The surface that the binder covers on this target is a patch of helix flanked by loops, with acidic, basic and greasy side chains set close together. The target is a phage integrase SAM-like domain-containing protein from Bacillales, and the binder is a nanobody, a single antibody domain that makes most of its contacts through three loops, CDR1 to CDR3. All structures and binding effects described here were computed, not measured, and any of them could be wrong.

Target sequence: MKMTHLWKLYEADKRILGFSPHTLKAYSLQFKVLVREIGNLNISEVTLDLLKEYLARQSERLKPNSMGHRIRFIRSLFRFAFEERHIANNPTTKLKEPKVAAPRLCMVKALSSGKCILQLNARSG

Starting binder sequence: QVQLVESGGGLVQPGGSLRLSCAASGFTLRSAGNYWVRQAPGKGPEWLSHMFSAGGNTKYTDSVKGRFTISRDNAKNTLYLQMNSLKPDDTAVYYCVAIRFSGGYVEYWGQGTQVTVSS

Structure prediction before any mutation:
Amino acid sequence: MKMTHLWKLYEADKRILGFSPHTLKAYSLQFKVLVREIGNLNISEVTLDLLKEYLARQSERLKPNSMGHRIRFIRSLFRFAFEERHIANNPTTKLKEPKVAAPRLCMVKALSSGKCILQLNARSG
Amino acid sequence: QVQLVESGGGLVQPGGSLRLSCAASGFTLRSAGNYWVRQAPGKGPEWLSHMFSAGGNTKYTDSVKGRFTISRDNAKNTLYLQMNSLKPDDTAVYYCVAIRFSGGYVEYWGQGTQVTVSS
Repeated sequence: MKMTHLWKLYEADKRILGFSPHTLKAYSLQFKVLVREIGNLNISEVTLDLLKEYLARQSERLKPNSMGHRIRFIRSLFRFAFEERHIANNPTTKLKEPKVAAPRLCMVKALSSGKCILQLNARSG
Repeated sequence: QVQLVESGGGLVQPGGSLRLSCAASGFTLRSAGNYWVRQAPGKGPEWLSHMFSAGGNTKYTDSVKGRFTISRDNAKNTLYLQMNSLKPDDTAVYYCVAIRFSGGYVEYWGQGTQVTVSS
């Protein structure tokens, strides 16, 4: 099922459970940002890595309190998907607020003699 | 082995266009966040553009927004940067970068390709 379909099921479920219209509006706005950024994916394609990537990009512009709200919403959405058996594994069980404001340089190409861009300064032809 | 190889750099006049390519091997670009980064002489790195691993919305720094376009061909496992309306200030080494977050933070970097814009 697509992310937007999951949202419709989630919204209906939380409305039945008595969530306030204000809370559901706030969640709807956070959902719209999530889908705008990562796309309207099949929910099975949403991995922990993708969610960390999304949250790392959001953390560049959001204060810690706002990041907490985003993390709580995402965990609630995918817990619902898991409990309702729409996904086999909950990708958010180890999700924590990312502390990276920008990616750090590292040397992965070293397995093939690669170099980090700034600290090595050497560029092999 | 993991490798990113940039190509398509060169000398171009102001107002010109270039398309940079980044061929990935040893992993799929769809499994990581994709970025273009440039470094001008005497300056720190500038992160220009981002595409999520799954695709989705693209991001640009203000200095290139509207002029540069990031795209990806998943079948060819290749990332592109279309650069239009080039300015002398765009002169830099351009790097393709792929970043994974799960299982530990990992950055893959290409060797870079030189872009020179001169009047």

Residues are numbered sequentially along each chain as shown, not by an antibody scheme. On the target's helices, the acids Glu37, Glu45, Asp49 and Glu53 lie among the bases Arg36, Lys52 and Arg57, with Ile38, Leu41, Leu50 and Tyr54 offering greasy surface nearby. A loop from Pro103 to Met107 forms another part of the patch. For the starting binder, the first template, the model gave no trustworthy placement, so its contacts could not be read.

The first step made the substitution Tyr105Trp, in CDR3 of the binder. It was a poorer predicted binder, and the template stayed as it was. Neither version had a reliable pose, so no contacts explain the result. The change kept an aromatic ring but made it larger and replaced the hydroxyl with an indole.

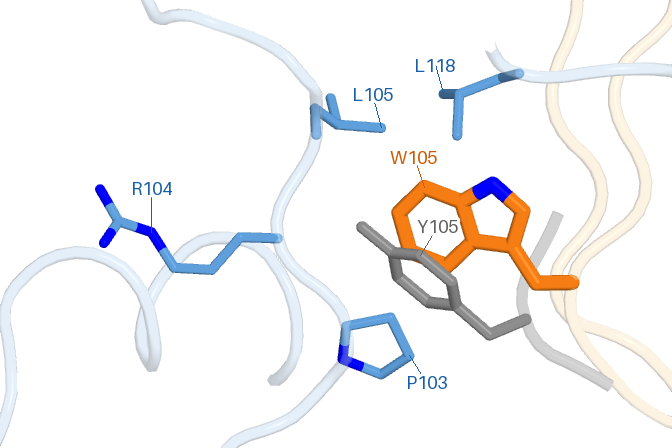
Close-up of Tyr105Trp, with the old side chain in gray, the new one in orange and target residues Pro103, Arg104, Leu105 and Leu118 in blue. Here and below, any dashes link polar atoms that lie close in one sampled model; the text goes by what most predictions agree on, which may be fewer bonds.

The second step made the substitution Ser53Asp in CDR2, exchanging a small neutral side chain for an acidic one. Predicted binding was weaker, and the template was kept. Again there was no reliable pose on either side. Repulsion from the target's acidic residues is a possible reason, but nothing in the models could confirm it.

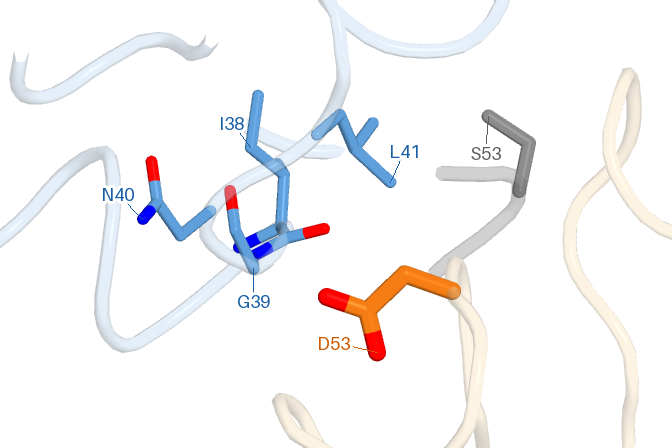
Close-up of Ser53Asp, with the old binder laid onto the new pose, near target residues Ile38, Gly39, Asn40 and Leu41.

Next came Glu107Phe, in CDR3, which swapped a negative charge for a greasy ring. This substitution was expected to hurt binding, so the template did not change. With no dependable contacts before or after, the most that can be said is that a charge was lost, perhaps one that suited a basic part of the target.

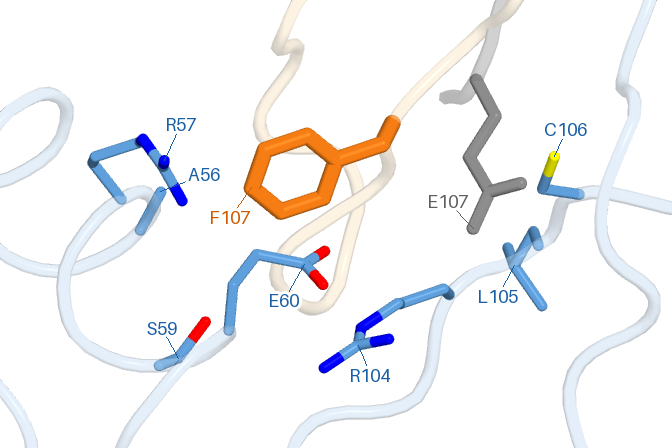
Close-up of Glu107Phe, with target residues Ala56, Arg57, Ser59, Glu60, Arg104, Leu105 and Cys106.

The fourth step tried Lys59Arg, at the end of CDR2. It was predicted to be harmless, with binding about the same, and the template was left alone. Both side chains are long and positively charged, which probably explains why the exchange mattered so little, though no reliable pose showed what either one touched.

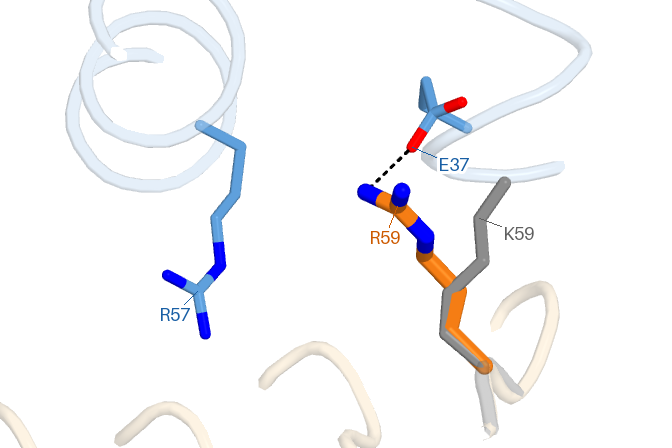
Close-up of Lys59Arg, with the old binder laid onto the new pose, near target residues Glu37 and Arg57.

Ile99Glu, at the start of CDR3, was the fifth substitution. It was a better predicted binder and became the new template. It also brought the first confident pose, in which the binder's Glu99 formed a salt bridge with the target's Arg57 while sitting near the like-charged Glu53. Isoleucine could not have made that salt bridge, so the new charge pairing is a likely reason for the gain, even with an acid close by.

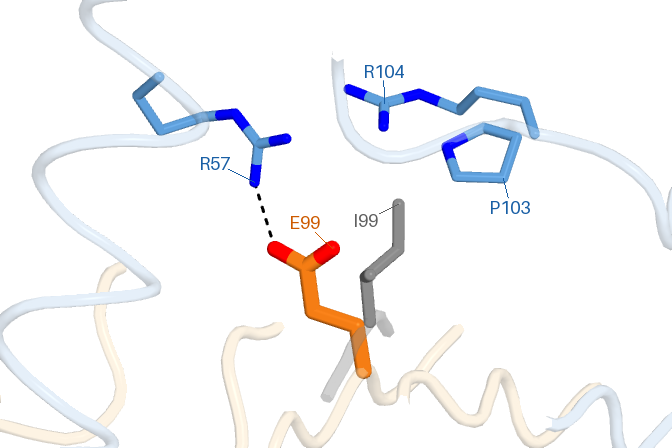
Close-up of Ile99Glu, with target residues Arg57, Pro103 and Arg104.

With contacts now visible, the sixth step returned to Glu107 with the substitution Glu107Tyr. Predicted binding was far weaker, and the Ile99Glu template was kept. In that template Glu107 lay against the target's Arg104; with tyrosine, the confident pose was gone. Loss of a negative charge beside a basic residue would fit this result and the earlier one with phenylalanine.

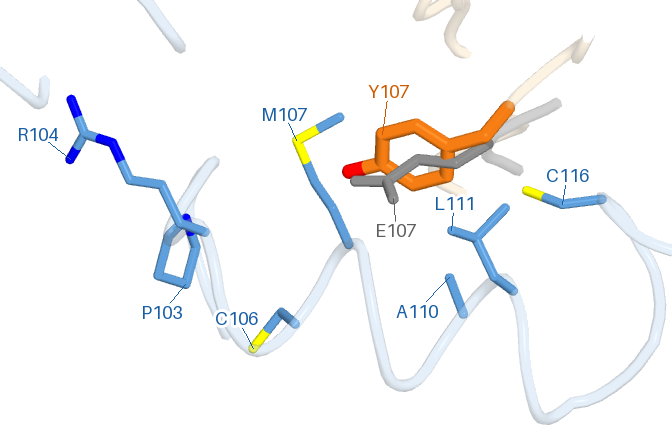
Close-up of Glu107Tyr, with target residues Pro103, Arg104, Cys106, Met107, Ala110, Leu111 and Cys116.

The seventh step repeated Tyr105Trp, this time on the new template. It was predicted to bind far worse and was not carried forward. Tyr105 had rested against the target's Pro103, and the tryptophan version had no reliable pose. Since both side chains are aromatic, loss of aromaticity cannot be the cause; the larger ring system may simply have been hard to place.

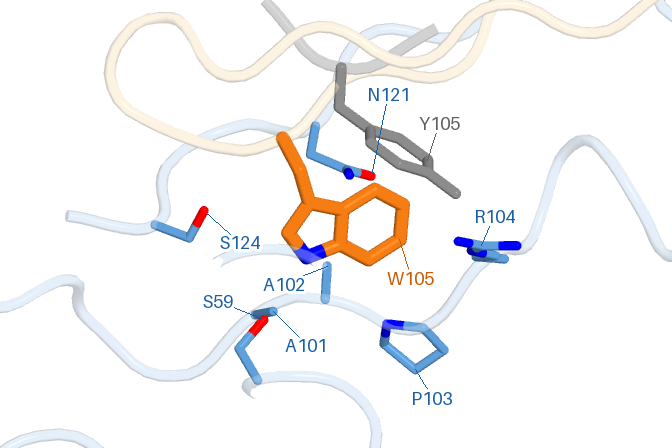
Close-up of Tyr105Trp on the later template, with target residues Ser59, Ala101, Ala102, Pro103, Arg104, Asn121 and Ser124.

Phe52Pro, in CDR2, followed. The substitution was expected to hurt badly, and the template stood. Phe52 had been in contact with four target residues, Glu37, Glu53, Tyr54 and Arg57, and no confident pose survived its replacement. Proline is smaller and has no aromatic ring, so it probably could not cover the same surface.

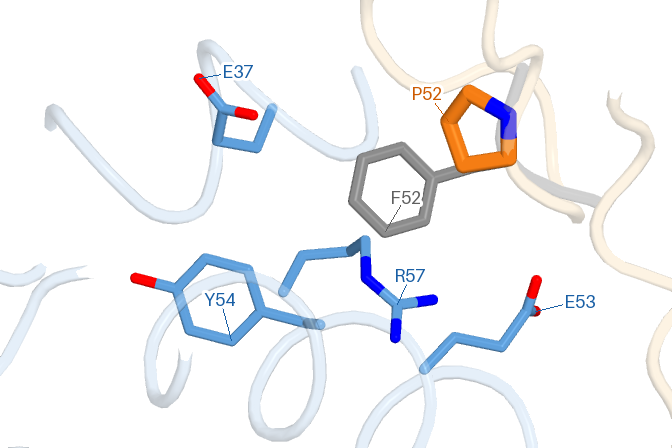
Close-up of Phe52Pro, with the variant laid onto the earlier design's pose, near target residues Glu37, Glu53, Tyr54 and Arg57.

The ninth step came back to position 105 with Tyr105Arg. Predicted binding was stronger, and this substitution joined Ile99Glu in the template. The packing on Pro103 gave way to a hydrogen bond from the arginine side chain to that residue's backbone, although the new charge sat near the target's Arg104. The pose also shifted: Phe52 gained contact with Ile38, Glu99 was no longer close to Glu53, and Tyr35 lost its packing on Arg104. The new hydrogen bond may have helped, but the shift makes its share uncertain.

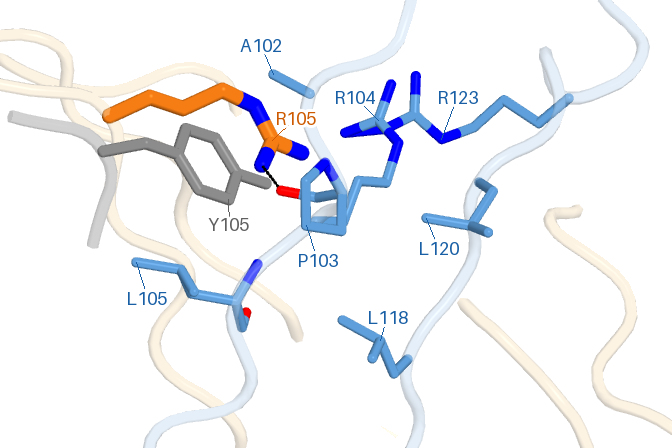
Close-up of Tyr105Arg, with target residues Ala102, Pro103, Arg104, Leu105, Leu118, Leu120 and Arg123.

Step ten placed a large side chain in CDR1 with Gly33Arg. It was a far poorer predicted binder, and the template remained unchanged. Gly33 had made a hydrogen bond to the target's Glu53 through its backbone, and the arginine version had no confident pose. A positive charge should tolerate an acidic neighbor, so bulk is the likelier problem.

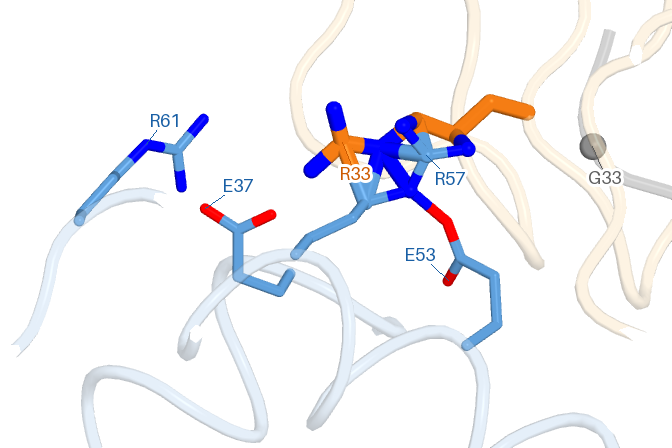
Close-up of Gly33Arg, with target residues Glu37, Glu53, Arg57 and Arg61.

Ser53Leu, in CDR2, was tried next. It was predicted to bind worse, and the template was kept. Ser53 had hydrogen-bonded to the target's Glu53 through both its backbone and its side chain. Leucine instead packed on Glu37, Ile38, Glu53, Tyr54 and Arg57. The pose shifted, adding polar contacts to Asp49 from Ser31 and Arg100, but losing those of Tyr35 and His50 with Arg57 and of Trp47 with Arg104. Greasy contact apparently did not make up for the polar contacts lost.

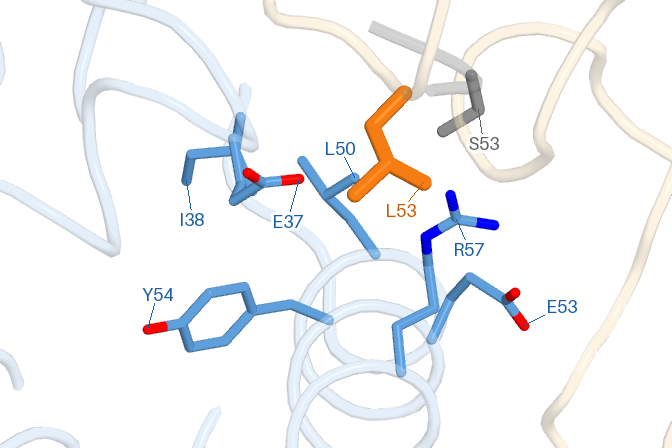
Close-up of Ser53Leu, with target residues Glu37, Ile38, Leu50, Glu53, Tyr54 and Arg57.

The twelfth step made Phe52Tyr, which adds just a hydroxyl to the ring. This substitution was expected to help, and it entered the template. Tyr52 kept all the packing of Phe52, added contact with Leu50 and hydrogen-bonded to the target's Glu37. Ser102 also gained a hydrogen bond to Asp49 as the pose shifted. A ring that can also offer a polar group seems well matched to this mixed surface.

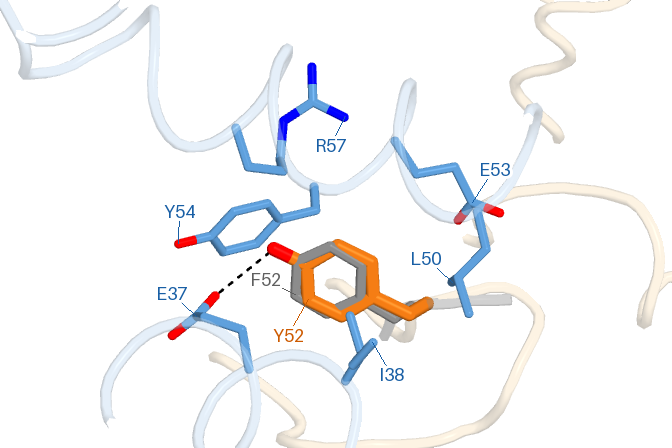
Close-up of Phe52Tyr, with target residues Glu37, Ile38, Leu50, Glu53, Tyr54 and Arg57.

His50Tyr, at the start of CDR2, came after that. It was predicted to be very harmful, so histidine stayed in the template. Locally the change looked favorable: Tyr50 still packed on Arg57 and gained hydrogen bonds to Glu53 and Arg57. Elsewhere, however, Trp47 lost Arg104, Ser102 lost Asp49 and Trp109 lost Cys106. The larger side chain may have cost more across the interface than it earned on the spot.

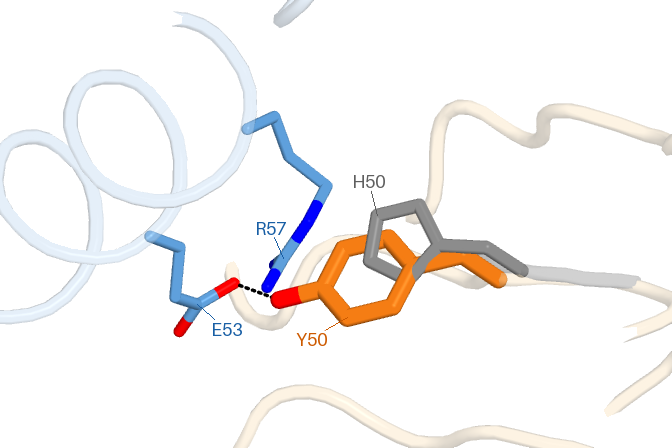
Close-up of His50Tyr, with target residues Glu53 and Arg57.

In CDR1, the fourteenth step enlarged a small residue with Ala32Leu. Predicted binding was much weaker, and the template did not change. Position 32 only grazed the target's Glu53, before and after. The pose moved, and Ala54 lost its contact with Leu41 and Trp109 its contact with Cys106. The added bulk may have disturbed the loop, but the contacts do not show how.

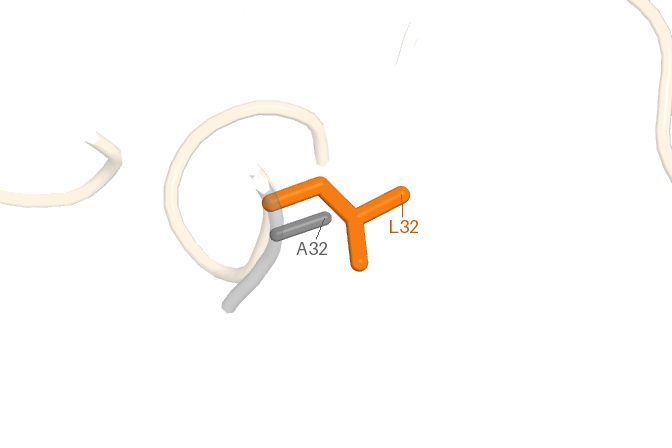
Close-up of Ala32Leu, with no target residue close enough to be drawn.

Gly56Leu, in CDR2, was the fifteenth substitution. It was a far poorer predicted binder and was set aside. Gly56 had lain lightly against Glu37, Ile38 and Gly39, whereas Leu56 packed on Leu41. Neighboring Asn57 gained a side-chain hydrogen bond to the backbone of Arg36 but lost its packing on Glu37 and a backbone-to-backbone hydrogen bond there. One greasy contact was probably poor payment for a disturbed loop.

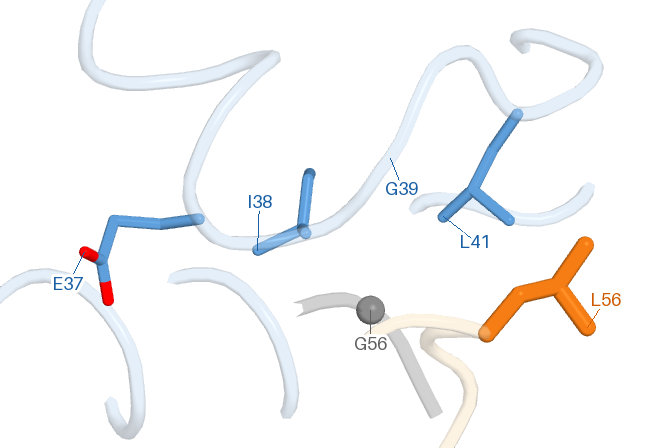
Close-up of Gly56Leu, with target residues Glu37, Ile38, Gly39 and Leu41.

The sixteenth step made a modest enlargement in CDR2, Ala54Val. It was predicted to bind better and was added to the template. Val54 kept its contact with Leu50 and exchanged Leu41 for Glu45. In the shifted pose, Arg30 formed a salt bridge with Glu45 and His50 a hydrogen bond with Glu53, while Gly33 lost its backbone hydrogen bond to Glu53, Tyr52 its packing on Arg57 and Asn57 its backbone pairing with Glu37. The new polar contacts may explain the gain, with valine's own part unclear.

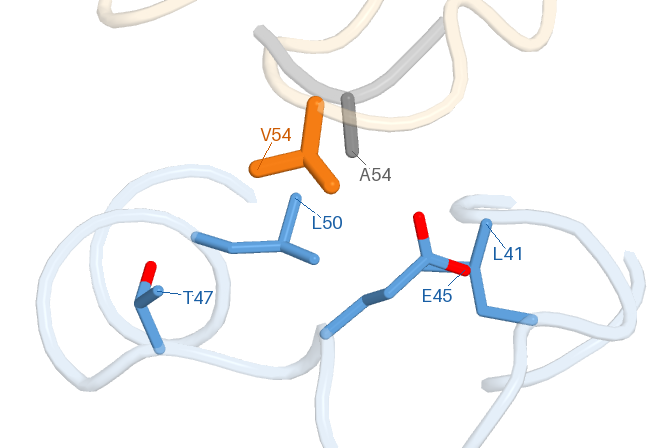
Close-up of Ala54Val, with the old binder laid onto the new pose, near target residues Leu41, Glu45, Thr47 and Leu50.

Step seventeen made the substitution Tyr52Ser. It was expected to hurt severely, and the template was retained. Tyr52 had hydrogen-bonded to Glu37 and packed on Glu37, Ile38, Leu50, Glu53 and Tyr54; the serine version had no confident pose. Serine keeps a hydroxyl but has no ring, which suggests that the hydroxyl is not enough by itself.

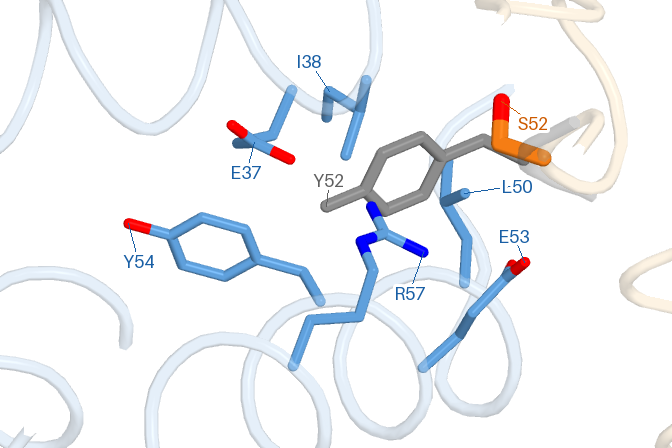
Close-up of Tyr52Ser, with target residues Glu37, Ile38, Leu50, Glu53, Tyr54 and Arg57.

The best design overall was therefore the template from the sixteenth step, which carries Phe52Tyr+Ala54Val+Ile99Glu+Tyr105Arg and is a far better predicted binder than the start.

Best binder sequence: QVQLVESGGGLVQPGGSLRLSCAASGFTLRSAGNYWVRQAPGKGPEWLSHMYSVGGNTKYTDSVKGRFTISRDNAKNTLYLQMNSLKPDDTAVYYCVAERFSGGRVEYWGQGTQVTVSS

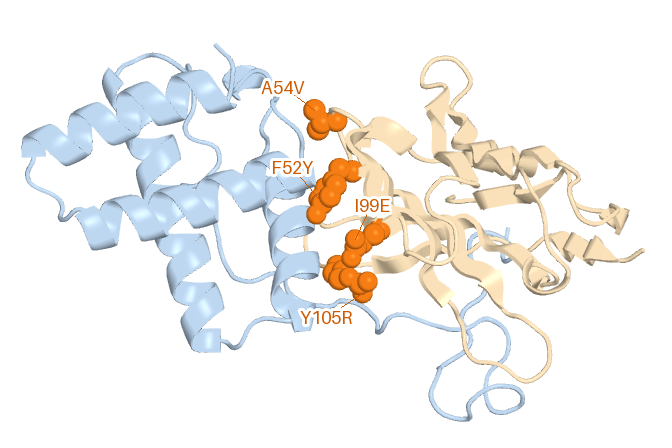
The whole final complex, with the target in pale blue, the binder in pale orange and the side chains that differ from the start as orange spheres.

For this target, the predictions favor a binder whose CDR2 lies on the helix around Glu37, Leu50 and Glu53. Position 52 is the clearest case: it wants an aromatic ring, preferably one with a hydroxyl, since phenylalanine did well, tyrosine did better, and proline and serine both failed in the models. Position 53 favors a small, neutral, polar side chain near the target's Glu53, and position 54 a small greasy one beside Leu50. Position 50 favors histidine over tyrosine. At position 59 a positive charge seems to be enough; in the final model, Lys59 pairs with Glu37.

In CDR3, an acid at position 99 can pair with Arg57, and the predictions favor keeping the acid at 107 over an aromatic ring. Arginine at 105 was preferred to tyrosine and tryptophan, though the reason is less secure: in the final model its only listed neighbor is the like-charged Arg57. Arg30 with Glu45, Ser102 with Asp49, and Trp47 and Trp109 along the loop from Arg104 to Met107 also appear to support the interface, but none of these was tested by substitution.

What to avoid, on these predictions, is bulk at positions 32, 33 and 56, where alanine or glycine was favored, and greasy contact bought at the expense of polar contacts. A substitution is best judged by the whole interface, because several that looked good locally were predicted to weaken binding overall.